The target is an orphan protein from Pseudoalteromonas tunicata: MSIAMASVMFCFNNLNKLQALTLQREVQSARYLQQNSTTQSPALFSGQIPLYEGQIDDIISFFIKQQLSVEQCQIVISGQKLQSSDGSTEPTVLPVPNIVNHMLKHIDCTLIIER

The starting binder is a 116-residue nanobody: EVQLVESGGGLVQAGGSLRLFCAASGFTVSSYYMAWLRQAPGKRREWVALILESGNTDYADSVKDRFTISRDNAKNTVSLQMNSLKPEDTAIYFCARFSLRKNHLWGQGTQVTVSS

Computed backbone of the complex, before any changes:
Amino acid sequence: MSIAMASVMFCFNNLNKLQALTLQREVQSARYLQQNSTTQSPALFSGQIPLYEGQIDDIISFFIKQQLSVEQCQIVISGQKLQSSDGSTEPTVLPVPNIVNHMLKHIDCTLIIER
Amino acid sequence: EVQLVESGGGLVQAGGSLRLFCAASGFTVSSYYMAWLRQAPGKRREWVALILESGNTDYADSVKDRFTISRDNAKNTVSLQMNSLKPEDTAIYFCARFSLRKNHLWGQGTQVTVSS
């Protein structure tokens, strides 16, 4: 039997360095990585936050305080492959996490589903 | 049909108090993230106070402990109590409904002038 487990990330794209550092300080478990080539100016960063109920208010507060646009926001759902029996071809079930529905109530951002 | 109208601005001496009101029509304020922002002459608009759908509040460091945001669900209003006013608080104050959609809703703004 094969059961895929989904993980959900909330991402802020196109942050400047100060915004990325602020995100890491203000939102629990937030991390950032540089989006563009190190030879390009200005440097732009992707903030990445494991999405769960306790973080929603902090994410929204950051969005408002930094005056970001919804085009900078993404919800990324990743299906994690679980080990199945060798040679199994069973269909993968990817349940949509309830937190995604909760967050989409408030945001019209891009929803990305990775394999 | 959906709008925000600010009121309560005016001229006040330093050290004084003023209360701003934001009346909403076409939607329920308690269902949204509401904020006050301000813009001083020649400066960028900055956030001042916010109240989240959860009821949690937050403030800019420059106004913390002097300003209080609140909402009145019966009157469908958001207000900003401003105490211990300083000349640096002089600005046009805007009420905003934040949607994580493409368009936020803004009021026309109300002028607050603090004289020394």
């Amino acid at each position: 039997m094969s059961i895929a487990m989904a993980s959900v990330m909330f991402c802020f794209n196109n942050l400047n360095k100060l915004q990325a550092l602020t995100l890491q300080r203000e939102v629990q478990s937030a991390r950032y990585l540089q989006q563009n080539s190190t030879t390009q100016s200005p440097a732009l960063f992707s903030g990445q936050i494991p999405l769960y109920e306790g973080q929603i208010d902090d994410i929204i507060s950051f969005f408002i305080k930094q005056q970001l646009s919804v085009e900078q926001c993404q919800i990324v759902i990743s299906g994690q492959k679980l080990q199945s029996s060798d040679g199994s071809t069973e269909p993968t079930v990817l349940p949509v996490p309830n937190i995604v529905n909760h967050m989409l109530k408030h945001i019209d951002c891009t929803l990305i589903i990775e394999r | 049909e959906v709008q925000l109208v600010e009121s309560g601005g005016g001229l006040v001496q330093a050290g004084g108090s003023l209360r701003l009101f934001c009346a909403a029509s076409g939607f329920t304020v308690s269902s949204y993230y509401m904020a006050w922002l301000r813009q001083a002459p020649g400066k960028r608009r900055e956030w001042v106070a916010l109240i989240l759908e959860s009821g949690n509040t937050d403030y800019a460091d420059s106004v913390k402990d002097r300003f209080t945001i609140s909402r009145d669900n019966a009157k469908n209003t958001v207000s900003l109590q401003m105490n211990s006013l300083k000349p640096e608080d002089t600005a046009i104050y805007f009420c905003a409904r934040f949607s994580l959609r493409k368009n936020h809703l803004w009021g026309q703004g109300t002028q607050v002038t603090v004289s020394s």

The site is largely helical. Target I60, F63 and I64 form a hydrophobic patch, with D57, K65 and Q67 nearby, and a second stretch runs from K105 to D108. The nanobody meets it with all three CDRs and framework residues R45 and W47. Numbering is sequential along each chain, without an antibody scheme. Mutated residues always belong to the binder, and the residues they touch belong to the target. Nothing here has been assayed; all structures and effects on binding are predictions.

The first variant is Y33→L + L100→R. In CDR1, Y33 rests against target I60, I64 and H106. In CDR3, L100 touches I60, F63 and I107 and makes backbone hydrogen bonds with H106 and D108. Per the model, the pair appears to compromise binding. The variant has no reliable placement, but losing a ring and putting a charge among hydrophobic residues could each contribute.

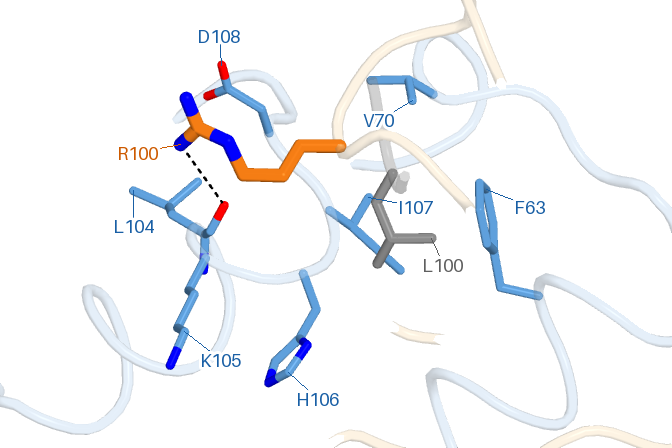
L100→R is shown near target F63, H106, I107 and D108, with the old side chain gray, the new one orange and target residues blue. These views use one predicted model apiece and draw its polar contacts as dashes; the text counts only contacts that most of the models share.

L52→T + N56→E + L100→I changes the same leucine and two CDR2 residues facing target D57: L52 packs against it and N56 hydrogen-bonds to it. In this variant, predicted recognition of the target is poorer than in the starting design. The model settles on no clear complex. Repulsion between the new glutamate and D57 is one possible cause.

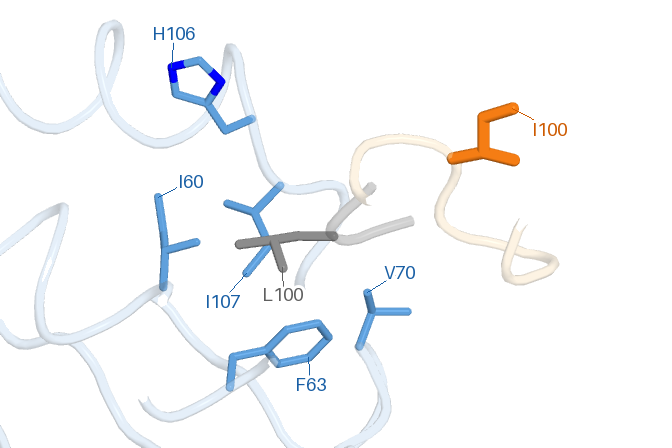
L100→I is laid onto the earlier design's pose, beside target I60, F63 and I107.

L52→F + N56→A alters only those two partners of target D57. By prediction, this probably leaves the binder holding about as tightly. F52 still touches D57, while A56 has no lasting contact. Binder Y33 replaces S54 in hydrogen-bonding to D57, perhaps compensating in part, and binder R101 loses its salt bridge to D108.

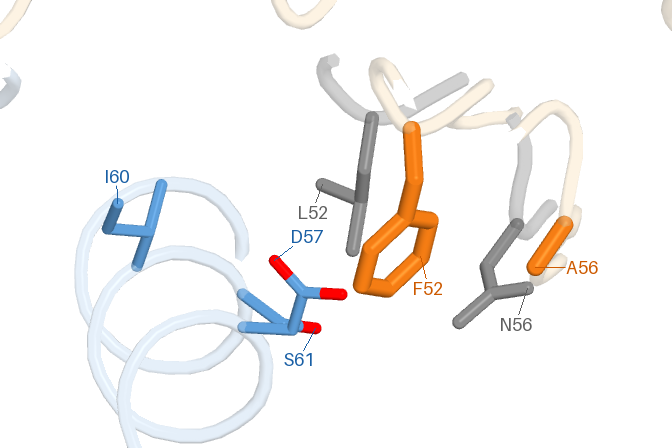
L52→F + N56→A is shown with target D57, I60 and S61.

L52→G removes the side chain that lies against target D57. For predicted binding, the mutation is roughly neutral. The contact disappears, and binder Y33 again takes over from S54 at D57, while binder L37 reaches Q67 and F98 reaches F63. The leucine seems dispensable in this setting.

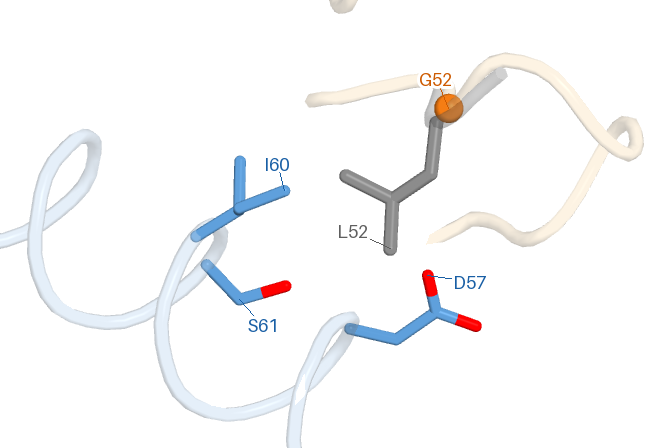
L52→G is shown with target D57, I60 and S61.

L50→M + N56→G + F98→Y changes two residues that touch target I64, along with N56, which bonds to D57. If we introduce all three, we can expect about steady binding. M50 spreads over S61, I64 and K65, and Y98 covers F63 and I64, but G56 lets go of D57. Broader packing may merely offset that loss. The starting design remains the best design so far.

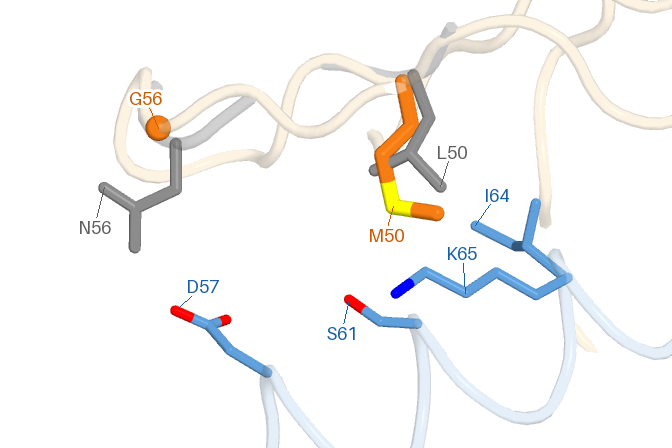
L50→M + N56→G is shown with target D57, S61, I64 and K65.

F98→S replaces the CDR3 ring that sits on target I64 with a small hydroxyl side chain. In the model, it appears to boost binding, and it is carried forward. S98 touches and hydrogen-bonds to H106. The backbone of binder S31 bonds to K105 and Y33 bonds to D57, though the S54 bond and some packing on F63 and I64 go. A small polar residue may let the loops settle better around H106 than a ring does.

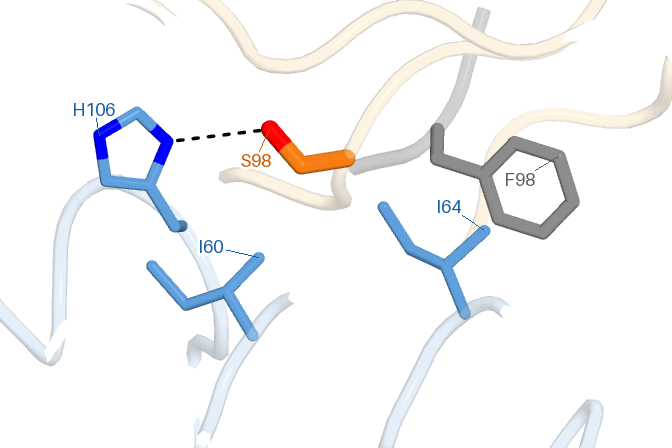
F98→S is shown with target I60, I64 and H106.

Y33→I + L50→V introduces two beta-branched residues. At this point Y33 contacts target D57, I60 and H106, and L50 touches S61 and I64. Predicted recognition in this variant is far poorer than in the best design so far. No dependable pose emerges, so blaming the lost tyrosine hydroxyl or valine's shorter reach is only a guess.

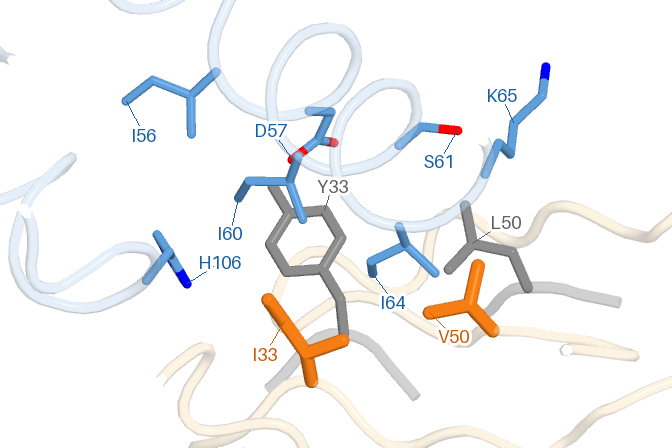
Y33→I + L50→V is shown with target D57, I60, S61, I64 and H106.

E53→S + D58→S removes two CDR2 acids. E53 forms a salt bridge with target K105 and a hydrogen bond with H106, and binder D58 pairs with K65. The model suggests this probably leaves the binder holding less tightly. S53 finds no regular partner, S58 only grazes K65, and binder S31 loses its bond to K105. Pairing with the target's lysines seems to matter, though the two losses cannot be separated.

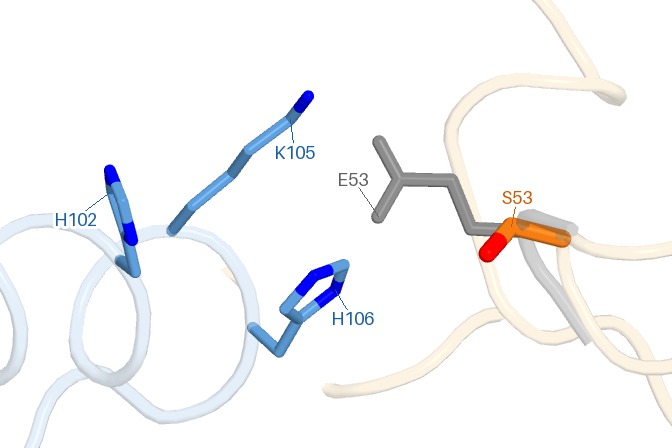
E53→S is shown with target H102, K105 and H106.

Y33→N + L100→V + R101→K spans CDR1 and CDR3. Y33 contacts target D57, I60 and H106, L100 now only brushes K105, H106 and D108, and R101 leans on D108. For modelled binding, the combination is beneficial, and it becomes the best design so far. N33 keeps I60 and hydrogen-bonds to H106, V100 makes a backbone bond with D108, and K101 forms a salt bridge there. Binder S54 also regains D57. Better polar pairing is a plausible reason, but no single mutation can take the credit.

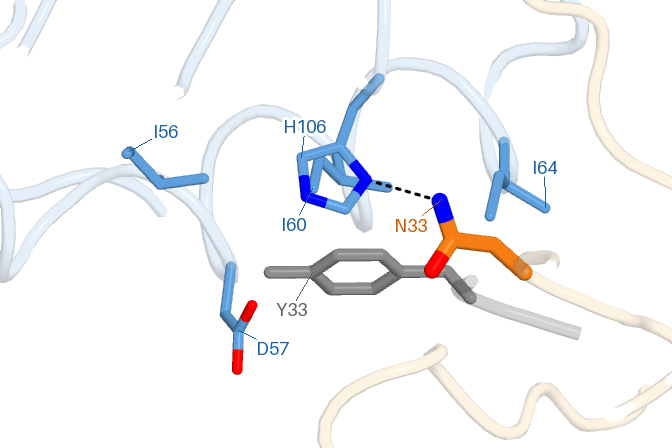
Y33→N is shown with target D57, I60, I64 and H106.

E53→S + S54→D + S99→R redistributes charge. E53 pairs with target K105 and touches H106, S54 bonds to D57, and S99 lightly meets F63, V70 and H106. With these mutations, we can expect much looser binding. The binder cannot be placed with confidence. The lost salt bridge, an acid facing D57 and arginine's bulk are all possible causes.

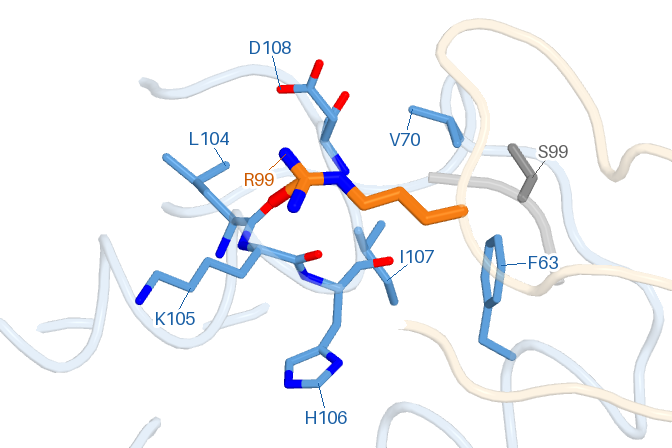
S99→R is shown with target F63, V70 and H106.

D58→E lengthens the binder acid that packs and pairs with target K65. Per the prediction, this appears to compromise binding. E58 keeps the salt bridge and adds a hydrogen bond to S61, but its packing against K65 goes, as does the backbone bond from binder V100 to D108. The extra length may shift the binder's seating.

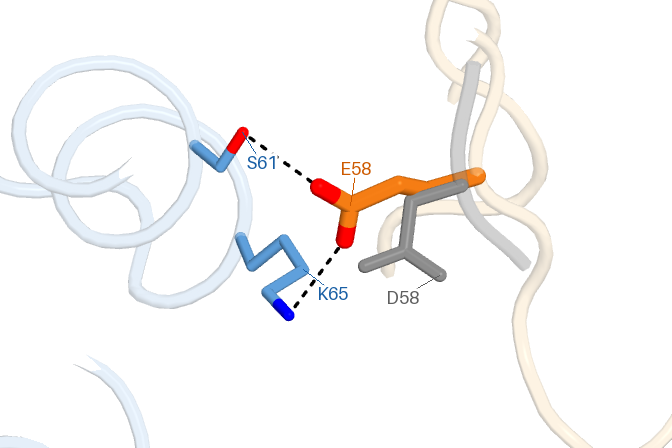
Binder D58→E is shown with target S61 and K65.

N33→I replaces the amide that touches target I60 and hydrogen-bonds to H106. Here, computed recognition is far poorer than in the best design so far. I33 lies against I60 and I64, but the H106 bond is gone, and binder S54 and N56 both lose their bonds to D57. Position 33 seems to need a hydrogen-bonding group, which fits the earlier leucine and isoleucine variants too.

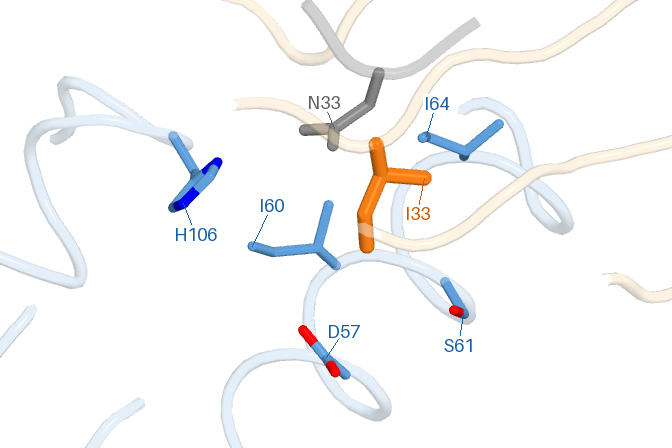
N33→I is shown with target D57, I60, I64 and H106.

N56→R + S98→T changes the amide bonded to target D57 and the serine that now rests on I64. The prediction is that this probably leaves the binder holding more tightly, and both mutations are kept. R56 lies along D57 and forms a salt bridge with target D58, T98 stays on I64, and binder K102 reaches E71. A cation beside two acids is an attractive explanation, although this variant does not isolate it.

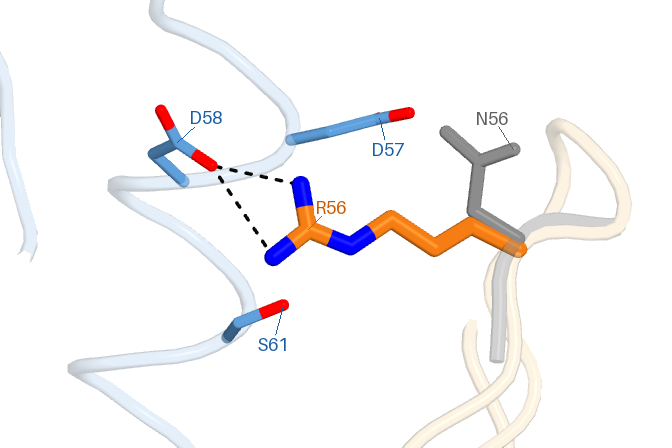
N56→R is shown with target D57, D58 and S61.

S54→T + R56→G alters the serine bonded to target D57 and the arginine spanning target D57 and D58. For predicted binding, the pair is strongly detrimental. T54 keeps the hydrogen bond and adds packing, whereas G56 holds on to nothing. Losing the arginine is the likelier cause; the earlier, tolerated glycine displaced no salt bridge.

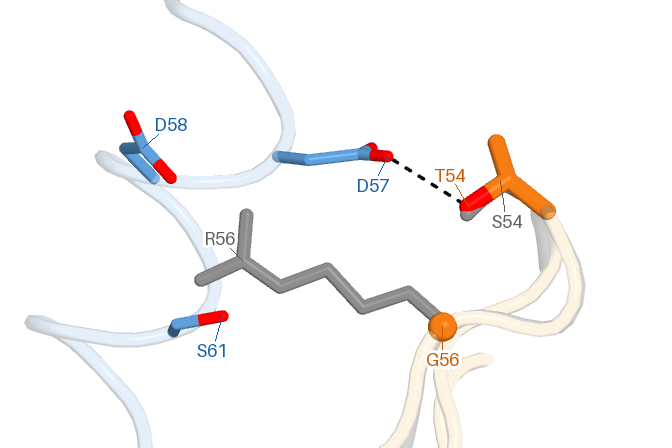
S54→T + R56→G is shown with target D57, D58 and S61.

D58→S + S99→K replaces the binder's partner for target K65 and a serine in faint contact with F63, H106 and I107. If we introduce both, we should see looser binding, by the model's estimate. S58 hardly reaches K65, and K99 only skims K105 and H106. Binder L50 also loses K65, and K102 loses E71. The variant seems to give up a salt bridge for little return.

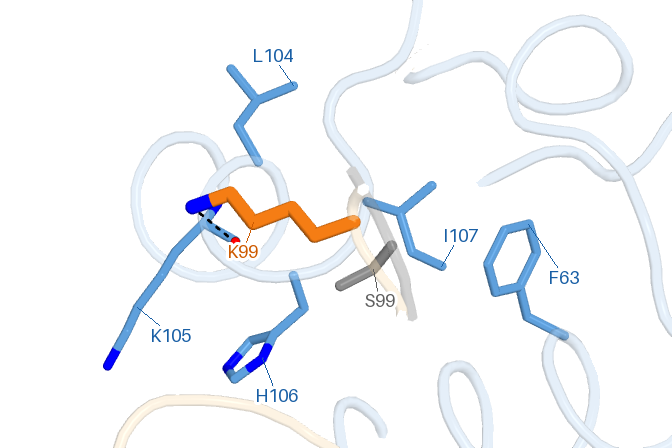
S99→K is shown with target F63, K105, H106 and I107.

L52→F + D58→N enlarges the leucine now touching target D57 and I60 and neutralizes the acid paired with K65. In the computation, this appears to compromise binding severely. There is no trustworthy pose to inspect. Since F52 is tolerated in an earlier variant, suspicion falls on the lost charge, though the ring may fit less well among its new neighbours.

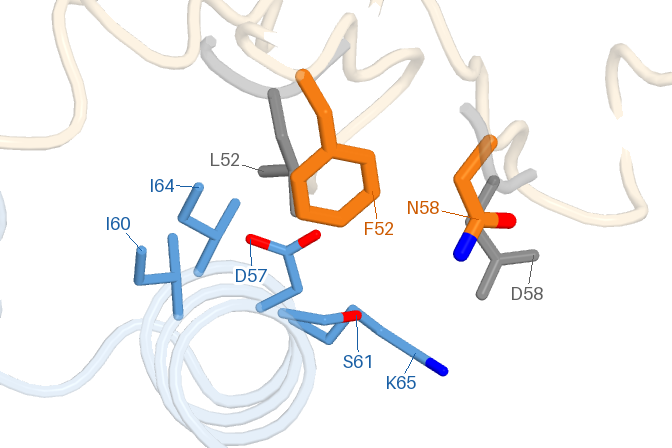
L52→F + D58→N is shown with target D57, I60 and K65.

T98→S + K101→R restores two earlier residues, where T98 touches target I64 and K101 forms a salt bridge with D108. Predicted recognition is about equal to that of the best design so far, which is retained. S98 still meets I64, while R101 makes only glancing contact with V70 and D108. That salt bridge may therefore contribute little.

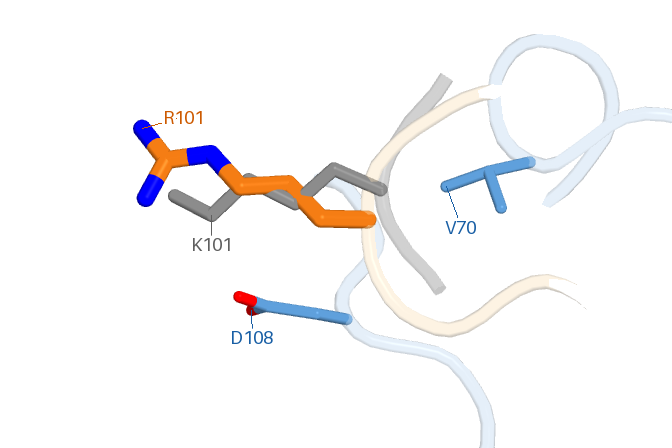
K101→R is shown with target V70 and D108.

The best design overall, predicted to bind far better than the start, carries Y33→N + N56→R + F98→T + L100→V + R101→K: EVQLVESGGGLVQAGGSLRLFCAASGFTVSSYNMAWLRQAPGKRREWVALILESGRTDYADSVKDRFTISRDNAKNTVSLQMNSLKPEDTAIYFCARTSVKKNHLWGQGTQVTVSS

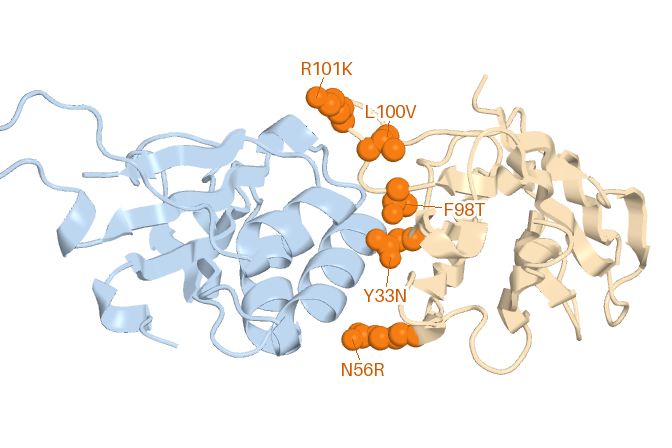
The whole final complex is shown with the target pale blue, the binder pale orange and side chains that differ from the start as orange spheres.

The final interface is modelled with confidence, and the predictions favor modest packing surrounded by matched charges. Binder L50, L52, T98 and H104 cover target I60, F63 and I64, while framework L37, R45 and W47 meet Q67 and K65. Position 98 does best with serine or threonine, and position 33 with a hydrogen-bonding residue such as asparagine facing H106. In CDR2, the favored arrangement is glutamate at 53 for target K105, a hydroxyl at 54 for D57, arginine at 56 for target D57 and D58, and aspartate at binder 58 for K65. Position 101 seems to accept lysine or arginine.

The predictions argue most directly against isoleucine at 33 and against lengthening binder D58; every variant that removes that acid also fares worse. With less certainty, because the mutations come in combinations, they disfavor acids at 54 or 56, long basic side chains at 99 or 100, and giving up R56.